Researcher: Our target is an archease domain-containing protein from a Caldisericota bacterium. Which surface does the nanobody cover?

Target: MPIEEIKHTADIGIKVTGNSIEEVFSEAAKGVVNVAIEGKVEGDEEVHSFEFNGDTKEDLLVEWLNEVLYFLYEKGLVFKNLKKIVFVGEKVMIEAKFLKPENINYLLEIKSATYHNLKIEEKGKGFEVTVIFDT

Starting nanobody: QVQLVESGGGLVQAGGSLRLSCAASGFTAENYIMAWYRQAPGKEREWVAAIVSIDGTRRYADSVKGRFTISRDNAKNTVYLQMNSLKPEDTAVYYCNVKIFSIEEPIQNYWGQGTQVTVSA

Here is the predicted structure of the unmutated complex.
């Protein structure tokens, strides 16, 4: 039992950059997958659509990333790329491709994206954000 | 700046053992994943094993489970791959890989130059 208590000590942060808010959403999803699993991912493609509501772009980003994590761990679907992303008022509508591999090499259990110090910042010609995840 | 240098490859008979080393330098991040990959002639590079810095978790591809063991010596900043019960199918160039993630920089991904492992029947 003592070993399990040691494993509960870490949150992780992932810094993401993009030339647009839309690219930040794409790169953040790719980033969390990149640290959560290892190896080549091959399989049939599936397209899924999402709609999230939130007061801020940060709220929308958290909702999106938690859905990516849900698809990864509960459905075995690995995010590949965005097909469409549209912001309308306080909504984002996302159409994205996922892969359904026969096997996934899970490295980490990432429970959720969090709001800790979450801010999408404009830097030069682009944007950056650091997302803290519970593990 | 970040450098990964593999060593320990060679020629070995089936059923034998080898120990690969990957000496890492030029990074001080707390959160990283070090991994071994391999590439046989005419095939795509495939993942073999990984060790996660955060909690020491070790993971293996199905093809090597029970035969290979990944480990890390933090004092030497070196990752090892102990390969036992080697088969001709294990013949490949073995590459060390590190993924570094932090709050300060985007994810960084580095590769070594590889070390040849040849397993004769």
């Amino acid at each position: 039992m003592p070993i399990e208590e040691i494993k509960h000590t870490a949150d992780i942060g992932i810094k993401v950059t993009g030339n647009s808010i839309e690219e930040v959403f794409s790169e953040a999803a790719k980033g969390v997958v990149n640290v959560a699993i290892e190896g080549k991912v091959e399989g049939d493609e599936e397209v899924h659509s999402f709609e999230f509501n939130g007061d801020t772009k940060e709220d929308l980003l958290v909702e999106w990333l938690n859905e990516v994590l849900y698809f990864l761990y509960e459905k075995g679907l690995v995010f590949k790329n965005l097909k469409k992303i549209v912001f309308v008022g306080e909504k984002v509508m996302i159409e994205a491709k996922f892969l359904k591999p026969e096997n996934i090499n899970y490295l980490l259990e990432i429970k959720s994206a969090t709001y800790h110090n979450l801010k999408i910042e404009e830097k030069g010609k682009g944007f950056e954000v650091t997302v803290i995840f519970d593990t | 700046q970040v450098q990964l240098v593999e060593s320990g490859g060679g020629l070995v008979q089936a059923g034998g053992s080898l120990r690969l080393s990957c000496a890492a330098s030029g990074f001080t991040a707390e959160n990283y994943i070090m991994a071994w990959y391999r590439q046989a002639p005419g095939k795509e590079r495939e993942w073999v094993a990984a060790i996660v810095s955060i909690d020491g978790t070790r993971r293996y591809a199905d093809s090597v489970k029970g035969r290979f063991t990944i480990s890390r010596d933090n004092a030497k900043n070196t990752v090892y791959l102990q390969m036992n019960s080697l088969k001709p199918e294990d013949t490949a160039v073995y590459y060390c890989n590190v993924k570094i993630f932090s709050i300060e920089e985007p994810i960084q991904n580095y590769w070594g130059q590889g070390t040849q492992v040849t397993v004769s029947a």

Modeller: It covers neighbouring strands, part of a helix and nearby loops. All structures and binding effects here are computed, not measured. Numbering runs sequentially along each chain, without an antibody scheme.

Researcher: We begin with p.Lys99Arg/p.Pro106Gln in CDR3. Lys99 hydrogen-bonds to target Asn34 and pairs with Glu38, while Pro106 rests on target Lys15. Is binding tighter?

Modeller: No, it is predicted to be about as tight, so the starting design remains the parent. Arginine keeps the charge and lysine's contacts, while glutamine trades Lys15 for a hydrogen bond to target Thr17.

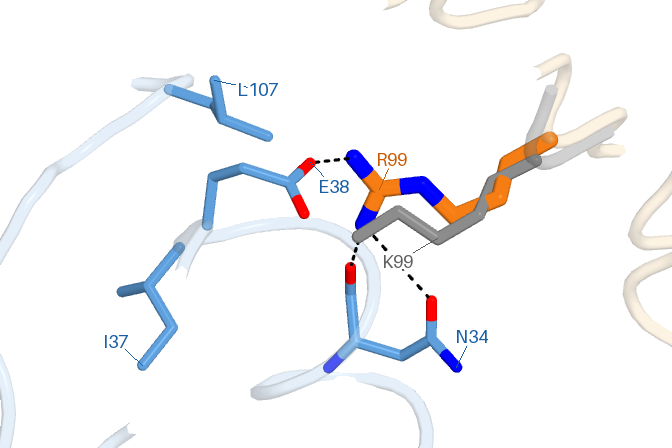
p.Lys99Arg near target Asn34 and Glu38, with the old side chain gray, the new one orange and target residues blue. Dashes in these pictures mark polar contacts in a single prediction; some don't hold up in repeat predictions, and the text doesn't count them.

Researcher: Classify the effect of p.Ala50Tyr/p.Ile103Leu. Ala50 grazes target Leu107, and Ile103 lies against target Gly13 and Thr130.

Modeller: Predicted binding is greatly decreased, with no reliable placement. Tyrosine may be too bulky, or leucine's different branching may fit the strands poorly.

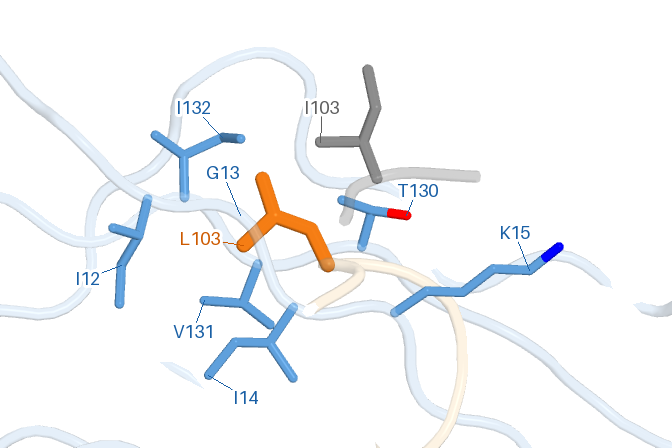
p.Ile103Leu near target Gly13 and Thr130.

Researcher: Does p.Lys99Asp/p.Phe101Tyr/p.Ile107Thr disrupt association? Lys99 pairs with target Glu38, Phe101 contacts target Ile12 and Val35, and Ile107 meets target Ile14 and Gly31.

Modeller: Yes, severely in the prediction, leaving no trustworthy complex. Aspartate could repel Glu38, and both other changes bring hydroxyls to nonpolar contacts.

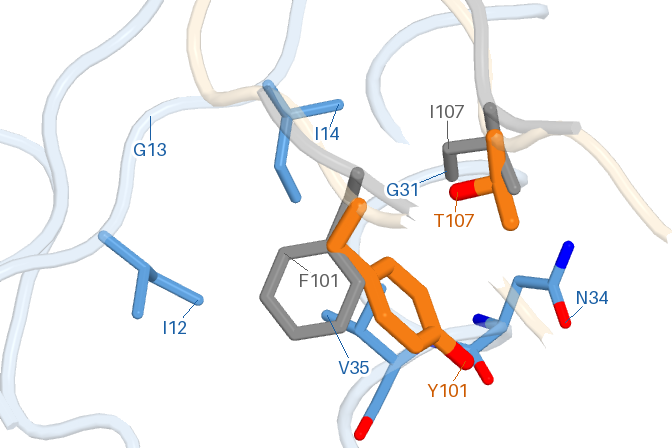
p.Phe101Tyr/p.Ile107Thr near target Ile12, Ile14 and Val35.

Researcher: Does p.Phe101Trp/p.Asn109Arg make a better or worse binder? Phe101 sits on target Ile12 and Val35, and Asn109 has no steady partner.

Modeller: A better predicted binder, and the new parent. Trp101 keeps Val35, and Arg109 forms a salt bridge with target Glu38. Lys99 gains a hydrogen bond to target Ile37's backbone, though Ser102 loses one to target Lys15. A second positive charge beside Glu38 plausibly helps, but tryptophan may contribute too.

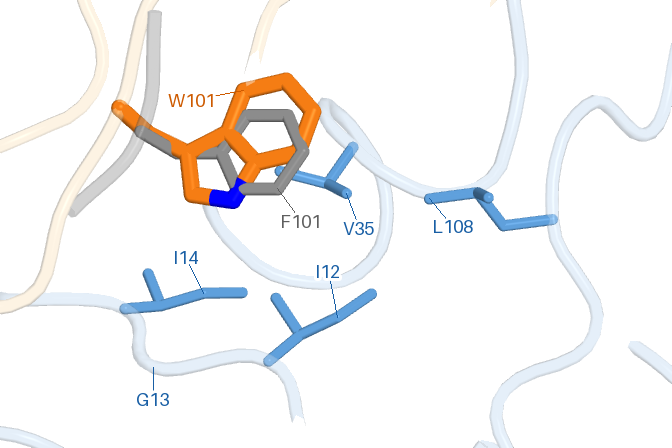
p.Phe101Trp near target Ile12, Val35 and Leu108.

Researcher: How would p.Ile54Arg/p.Arg58Thr in CDR2 alter the interaction? Ile54 touches target Ile12, and Arg58 makes no lasting contact.

Modeller: It is expected to strengthen it, and this becomes the parent. Arg54 lies against target Ala10, while Thr58 stays unengaged. The contacts don't clearly explain the gain.

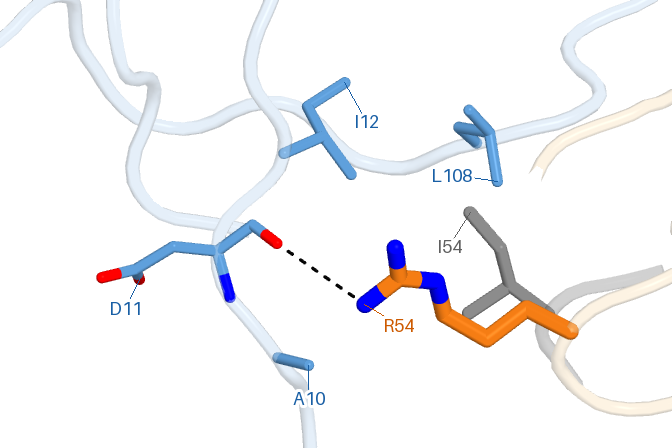
p.Ile54Arg near target Ala10, Asp11 and Ile12.

Researcher: Does p.Lys99Asn/p.Trp101Met bind more tightly? Lys99 engages target Asn34, Ile37 and Glu38, and Trp101 covers target Val35 and Leu108.

Modeller: No, far less tightly in the model. Asn99 keeps only the bond to Asn34's backbone, and Met101 only Val35. Losing the salt bridge and the broad ring probably outweighs the packing gained elsewhere.

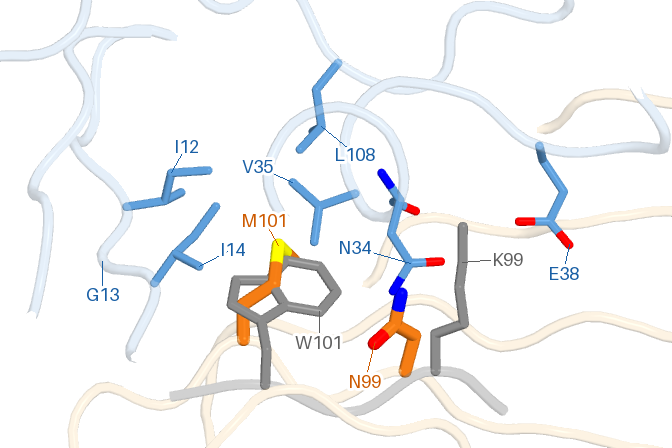
p.Lys99Asn/p.Trp101Met near target Asn34, Val35 and Glu38.

Researcher: Classify p.Asn31Thr/p.Val52Leu/p.Ile107Val. Asn31 has no regular partner, Val52 brushes target Leu107 and Leu108, and Ile107 now rests on target Asn34 and Val35.

Modeller: Predicted binding is increased, and all three carry into the new parent. Leu52 settles against both leucines, Val107 keeps its contacts, and Thr31 remains free. Leucine's longer reach may fill a hydrophobic gap, although its share isn't isolated.

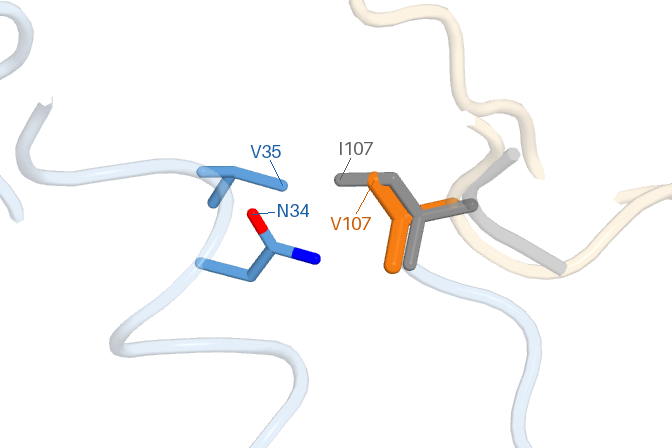
p.Ile107Val near target Asn34 and Val35.

Researcher: Does p.Thr28Asp/p.Arg54Ile/p.Thr57Lys disrupt association? Thr28 has no steady contact, Arg54 now hydrogen-bonds to target Thr135, and Thr57 skims target Leu107.

Modeller: Yes, it is modelled as weaker. Lys57 leans on Leu107, but Ala50 loses that contact, and neither Asp28 nor Ile54 engages. Isoleucine's side chain cannot hydrogen-bond to Thr135, which may explain the drop.

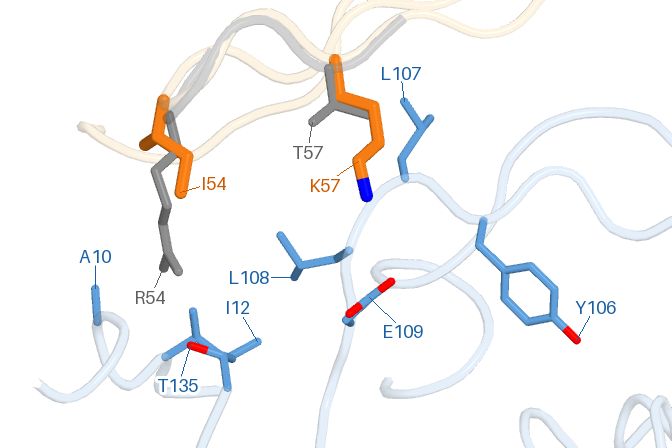
p.Arg54Ile/p.Thr57Lys near target Leu107 and Thr135.

Researcher: Is p.Trp101Tyr/p.Val107Ile better or worse? Both existing residues touch target Val35, and Val107 also meets Asn34.

Modeller: A much worse predicted binder. Tyr101 adds target Ile12, Leu108 and a hydrogen bond to Val35's backbone, while Ile107 keeps valine's partners. However, Lys99 loses contacts with Asn34, and Ser102 its backbone bond to target Lys15. Local gains may come at the expense of the loop's overall fit.

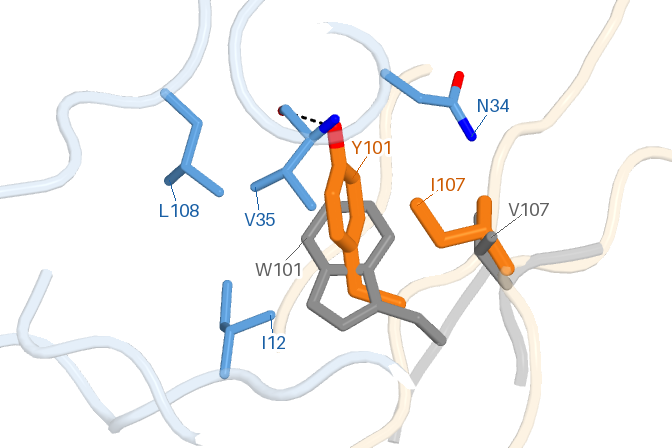
p.Trp101Tyr/p.Val107Ile near target Ile12, Asn34 and Val35.

Researcher: How would p.Pro106Asn/p.Val107Ala affect the interaction? Pro106 lies on target Lys15, and Val107 on target Asn34 and Val35.

Modeller: It is predicted to weaken it greatly, with no dependable binding geometry. Alanine may be too small against the helix. Glutamine was tolerated at 106 alongside p.Lys99Arg, so proline itself may not be essential.

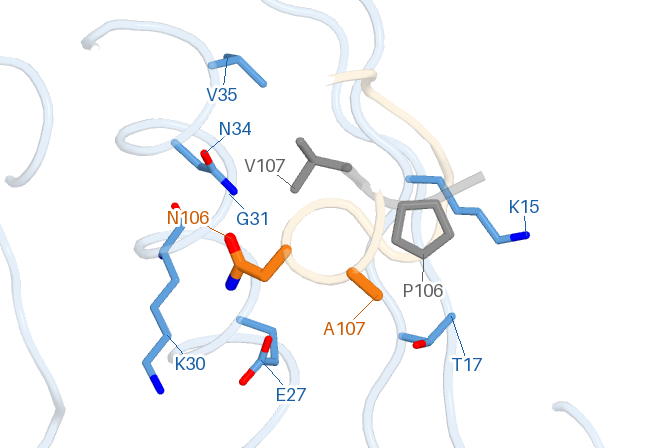
p.Pro106Asn/p.Val107Ala near target Lys15, Asn34 and Val35.

Researcher: Does p.Leu52Ile/p.Pro106Trp bind more tightly? Leu52 contacts target Leu107 and Leu108, and Pro106 target Lys15.

Modeller: No, predicted binding is far weaker and the placement uncertain. Isoleucine branches near the backbone and may fit less well, or tryptophan may crowd the strand.

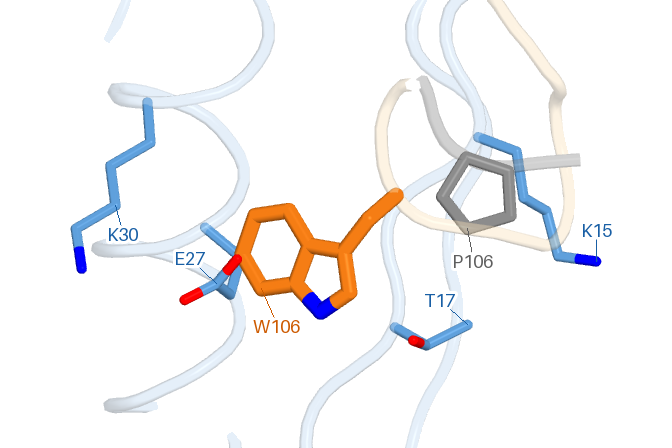
p.Pro106Trp near target Lys15 and Thr17.

Researcher: Classify p.Ile51Leu/p.Thr57Gly/p.Arg109Ile. Ile51 and Thr57 lightly touch target Leu107, and Arg109 pairs with target Glu38.

Modeller: Computed binding is sharply decreased, and the nanobody shifts. Leu51 and Gly57 make no stable contact, and Ile109 only grazes target Asn34. Both Arg109's salt bridge and the one from binder Glu44 to target Lys40 disappear, suggesting these pairs help position the nanobody.

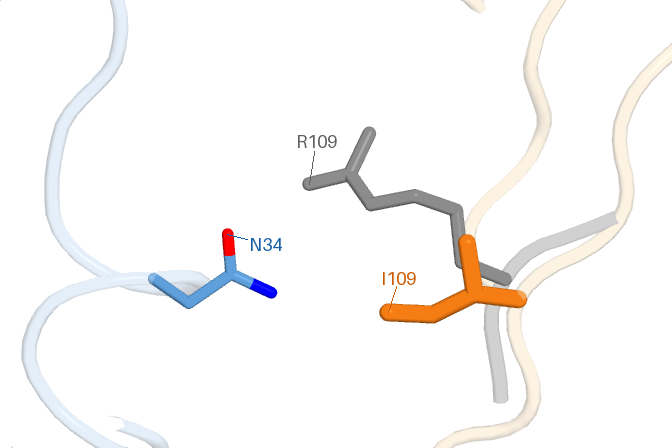
p.Arg109Ile near target Asn34.

Researcher: Does p.Arg54Met/p.Thr57Trp disrupt association? Arg54 bonds to target Thr135, and Thr57 is just within reach of target Leu107.

Modeller: Yes, heavily in the model, which finds no convincing arrangement. Methionine lacks arginine's hydrogen-bond donors, and tryptophan may be too large.

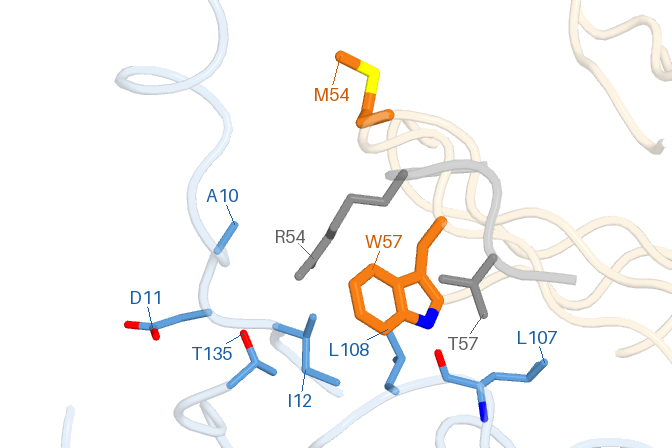
p.Arg54Met/p.Thr57Trp near target Leu107 and Thr135.

Researcher: Is p.Arg59Glu/p.Ser102Phe/p.Arg109His better or worse? Arg59 lies along target Asn105 to Leu107, bonding to Tyr106's backbone. Ser102 pairs backbones with target Lys15, and Arg109 bridges to target Glu38.

Modeller: Far worse by prediction, with no settled complex. Glutamate cannot donate Arg59's hydrogen bond, histidine is mostly uncharged, and phenylalanine may obstruct backbone pairing. Any could be responsible.

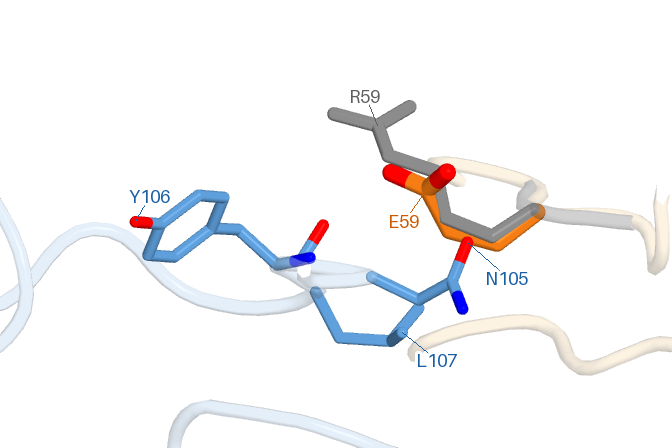
p.Arg59Glu near target Asn105, Tyr106 and Leu107.

Researcher: How would p.Ala50Met/p.Ile51Leu/p.Ser102Asn alter the interaction? Ala50 meets target Glu38 and Leu107, Ile51 brushes Leu107, and Ser102 bonds to target Lys15's backbone.

Modeller: It is expected to weaken it greatly, and the docking is unreliable. As with tyrosine earlier, position 50 may lack room, though the accompanying changes cloud both cases.

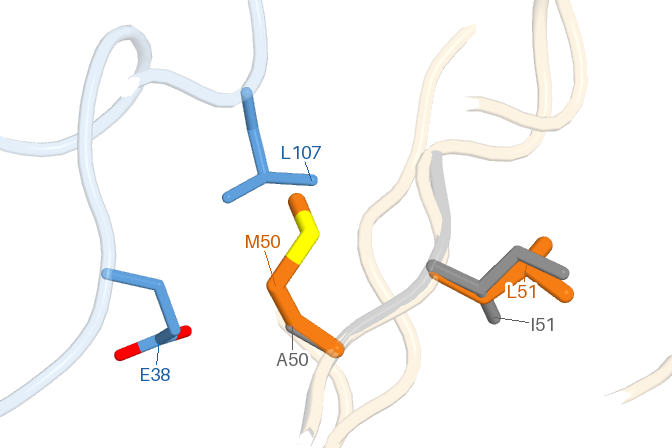
p.Ala50Met/p.Ile51Leu near target Glu38 and Leu107.

Researcher: Does p.Lys99Trp/p.Ile103Leu bind more tightly? Lys99 links target Asn34, Ile37 and Glu38, and Ile103 sits on target Gly13 and Thr130.

Modeller: No, much less tightly in the prediction, without a credible binding mode. Tryptophan removes the charge facing Glu38, a likely cost. Leu103 features in another large loss but never appears alone.

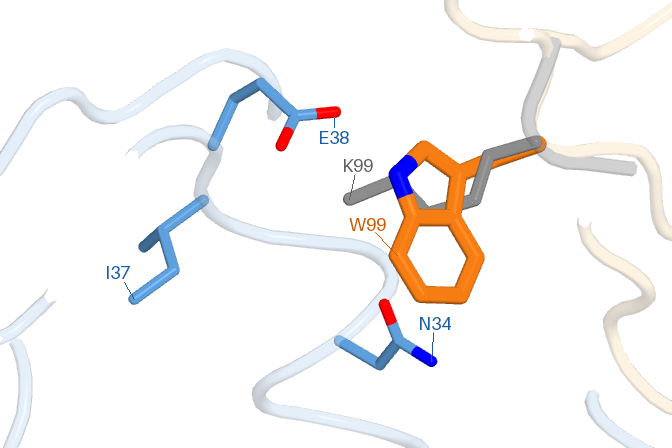
p.Lys99Trp near target Asn34, Ile37 and Glu38.

Researcher: Classify p.Ile33Thr/p.Leu52Ser. Both existing residues contact target Leu107, and Leu52 also reaches Leu108.

Modeller: Predicted binding is decreased. Thr33 still meets Leu107, but Ser52 scarcely reaches either leucine. Binder Arg54 and Trp101 pick up Leu108, apparently without making up for the smaller, more polar side chains.

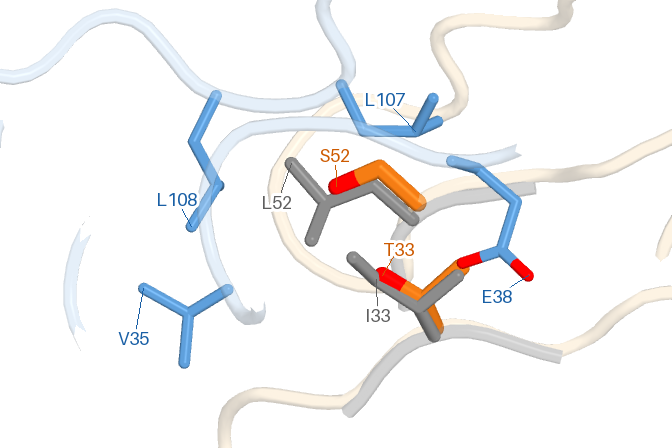
p.Ile33Thr/p.Leu52Ser near target Leu107 and Leu108.

Researcher: Does p.Leu52Trp/p.Pro106Trp disrupt association? Leu52 rests on target Leu107 and Leu108, and Pro106 on target Lys15.

Modeller: Yes, badly in the model, with no clear placement. Either ring could crowd the interface. Because both variants with Trp106 fare poorly, neither tells us much about position 52.

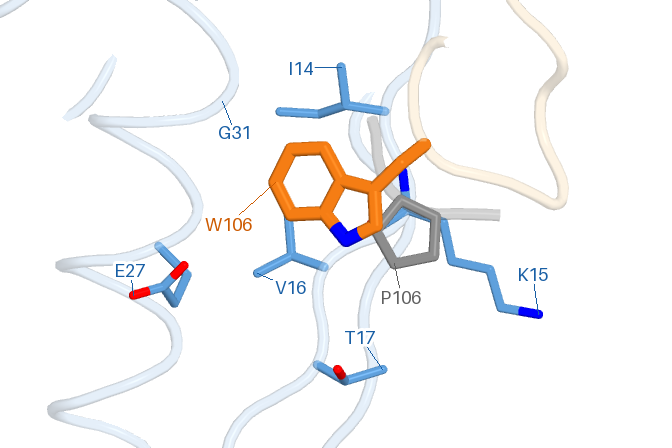
p.Pro106Trp near target Ile14, Lys15 and Thr17.

Researcher: Which design is best overall?

Modeller: The parent from round seven, carrying p.Asn31Thr/p.Val52Leu/p.Ile54Arg/p.Arg58Thr/p.Phe101Trp/p.Ile107Val/p.Asn109Arg. It is predicted to bind far better than the start, with a confidently modelled interface.

Final nanobody: QVQLVESGGGLVQAGGSLRLSCAASGFTAETYIMAWYRQAPGKEREWVAAILSRDGTTRYADSVKGRFTISRDNAKNTVYLQMNSLKPEDTAVYYCNVKIWSIEEPVQRYWGQGTQVTVSA

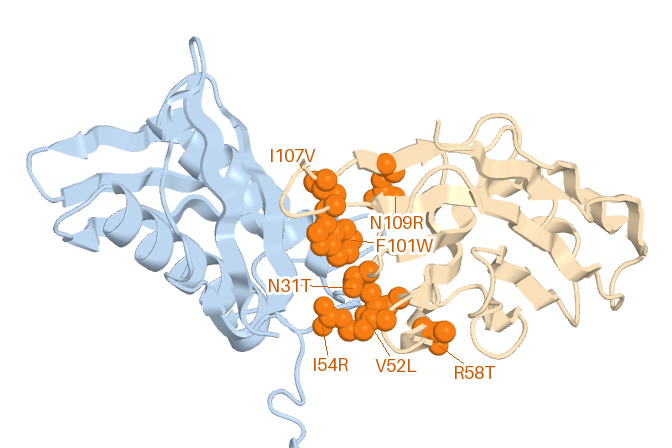
The final complex, with the target pale blue, the binder pale orange and side chains differing from the start as orange spheres.

Researcher: What does this target want from a binder?

Modeller: The predictions favor positive side chains at binder positions 99 and 109 around target Glu38, supported by framework Tyr37, and an acidic Glu44 opposite target Lys40. Target Leu107 and Leu108 suit moderate hydrophobic residues, here Ile33 and Leu52, with a small Ala50 alongside. Binder Arg54 and Arg59 supply hydrogen bonds to target Thr135 and Tyr106.

In CDR3, they favor Trp101 and Val107 against the target helix at Val35, with Ser102, Ile103 and Glu104 holding the strands through backbone bonds to target Lys15 and Thr130. They disfavor removing the charges facing Glu38, putting small polar residues against the leucines, and adding bulk at binder positions 50, 102 or 106. Since every round combines changes, each single-position preference remains an inference.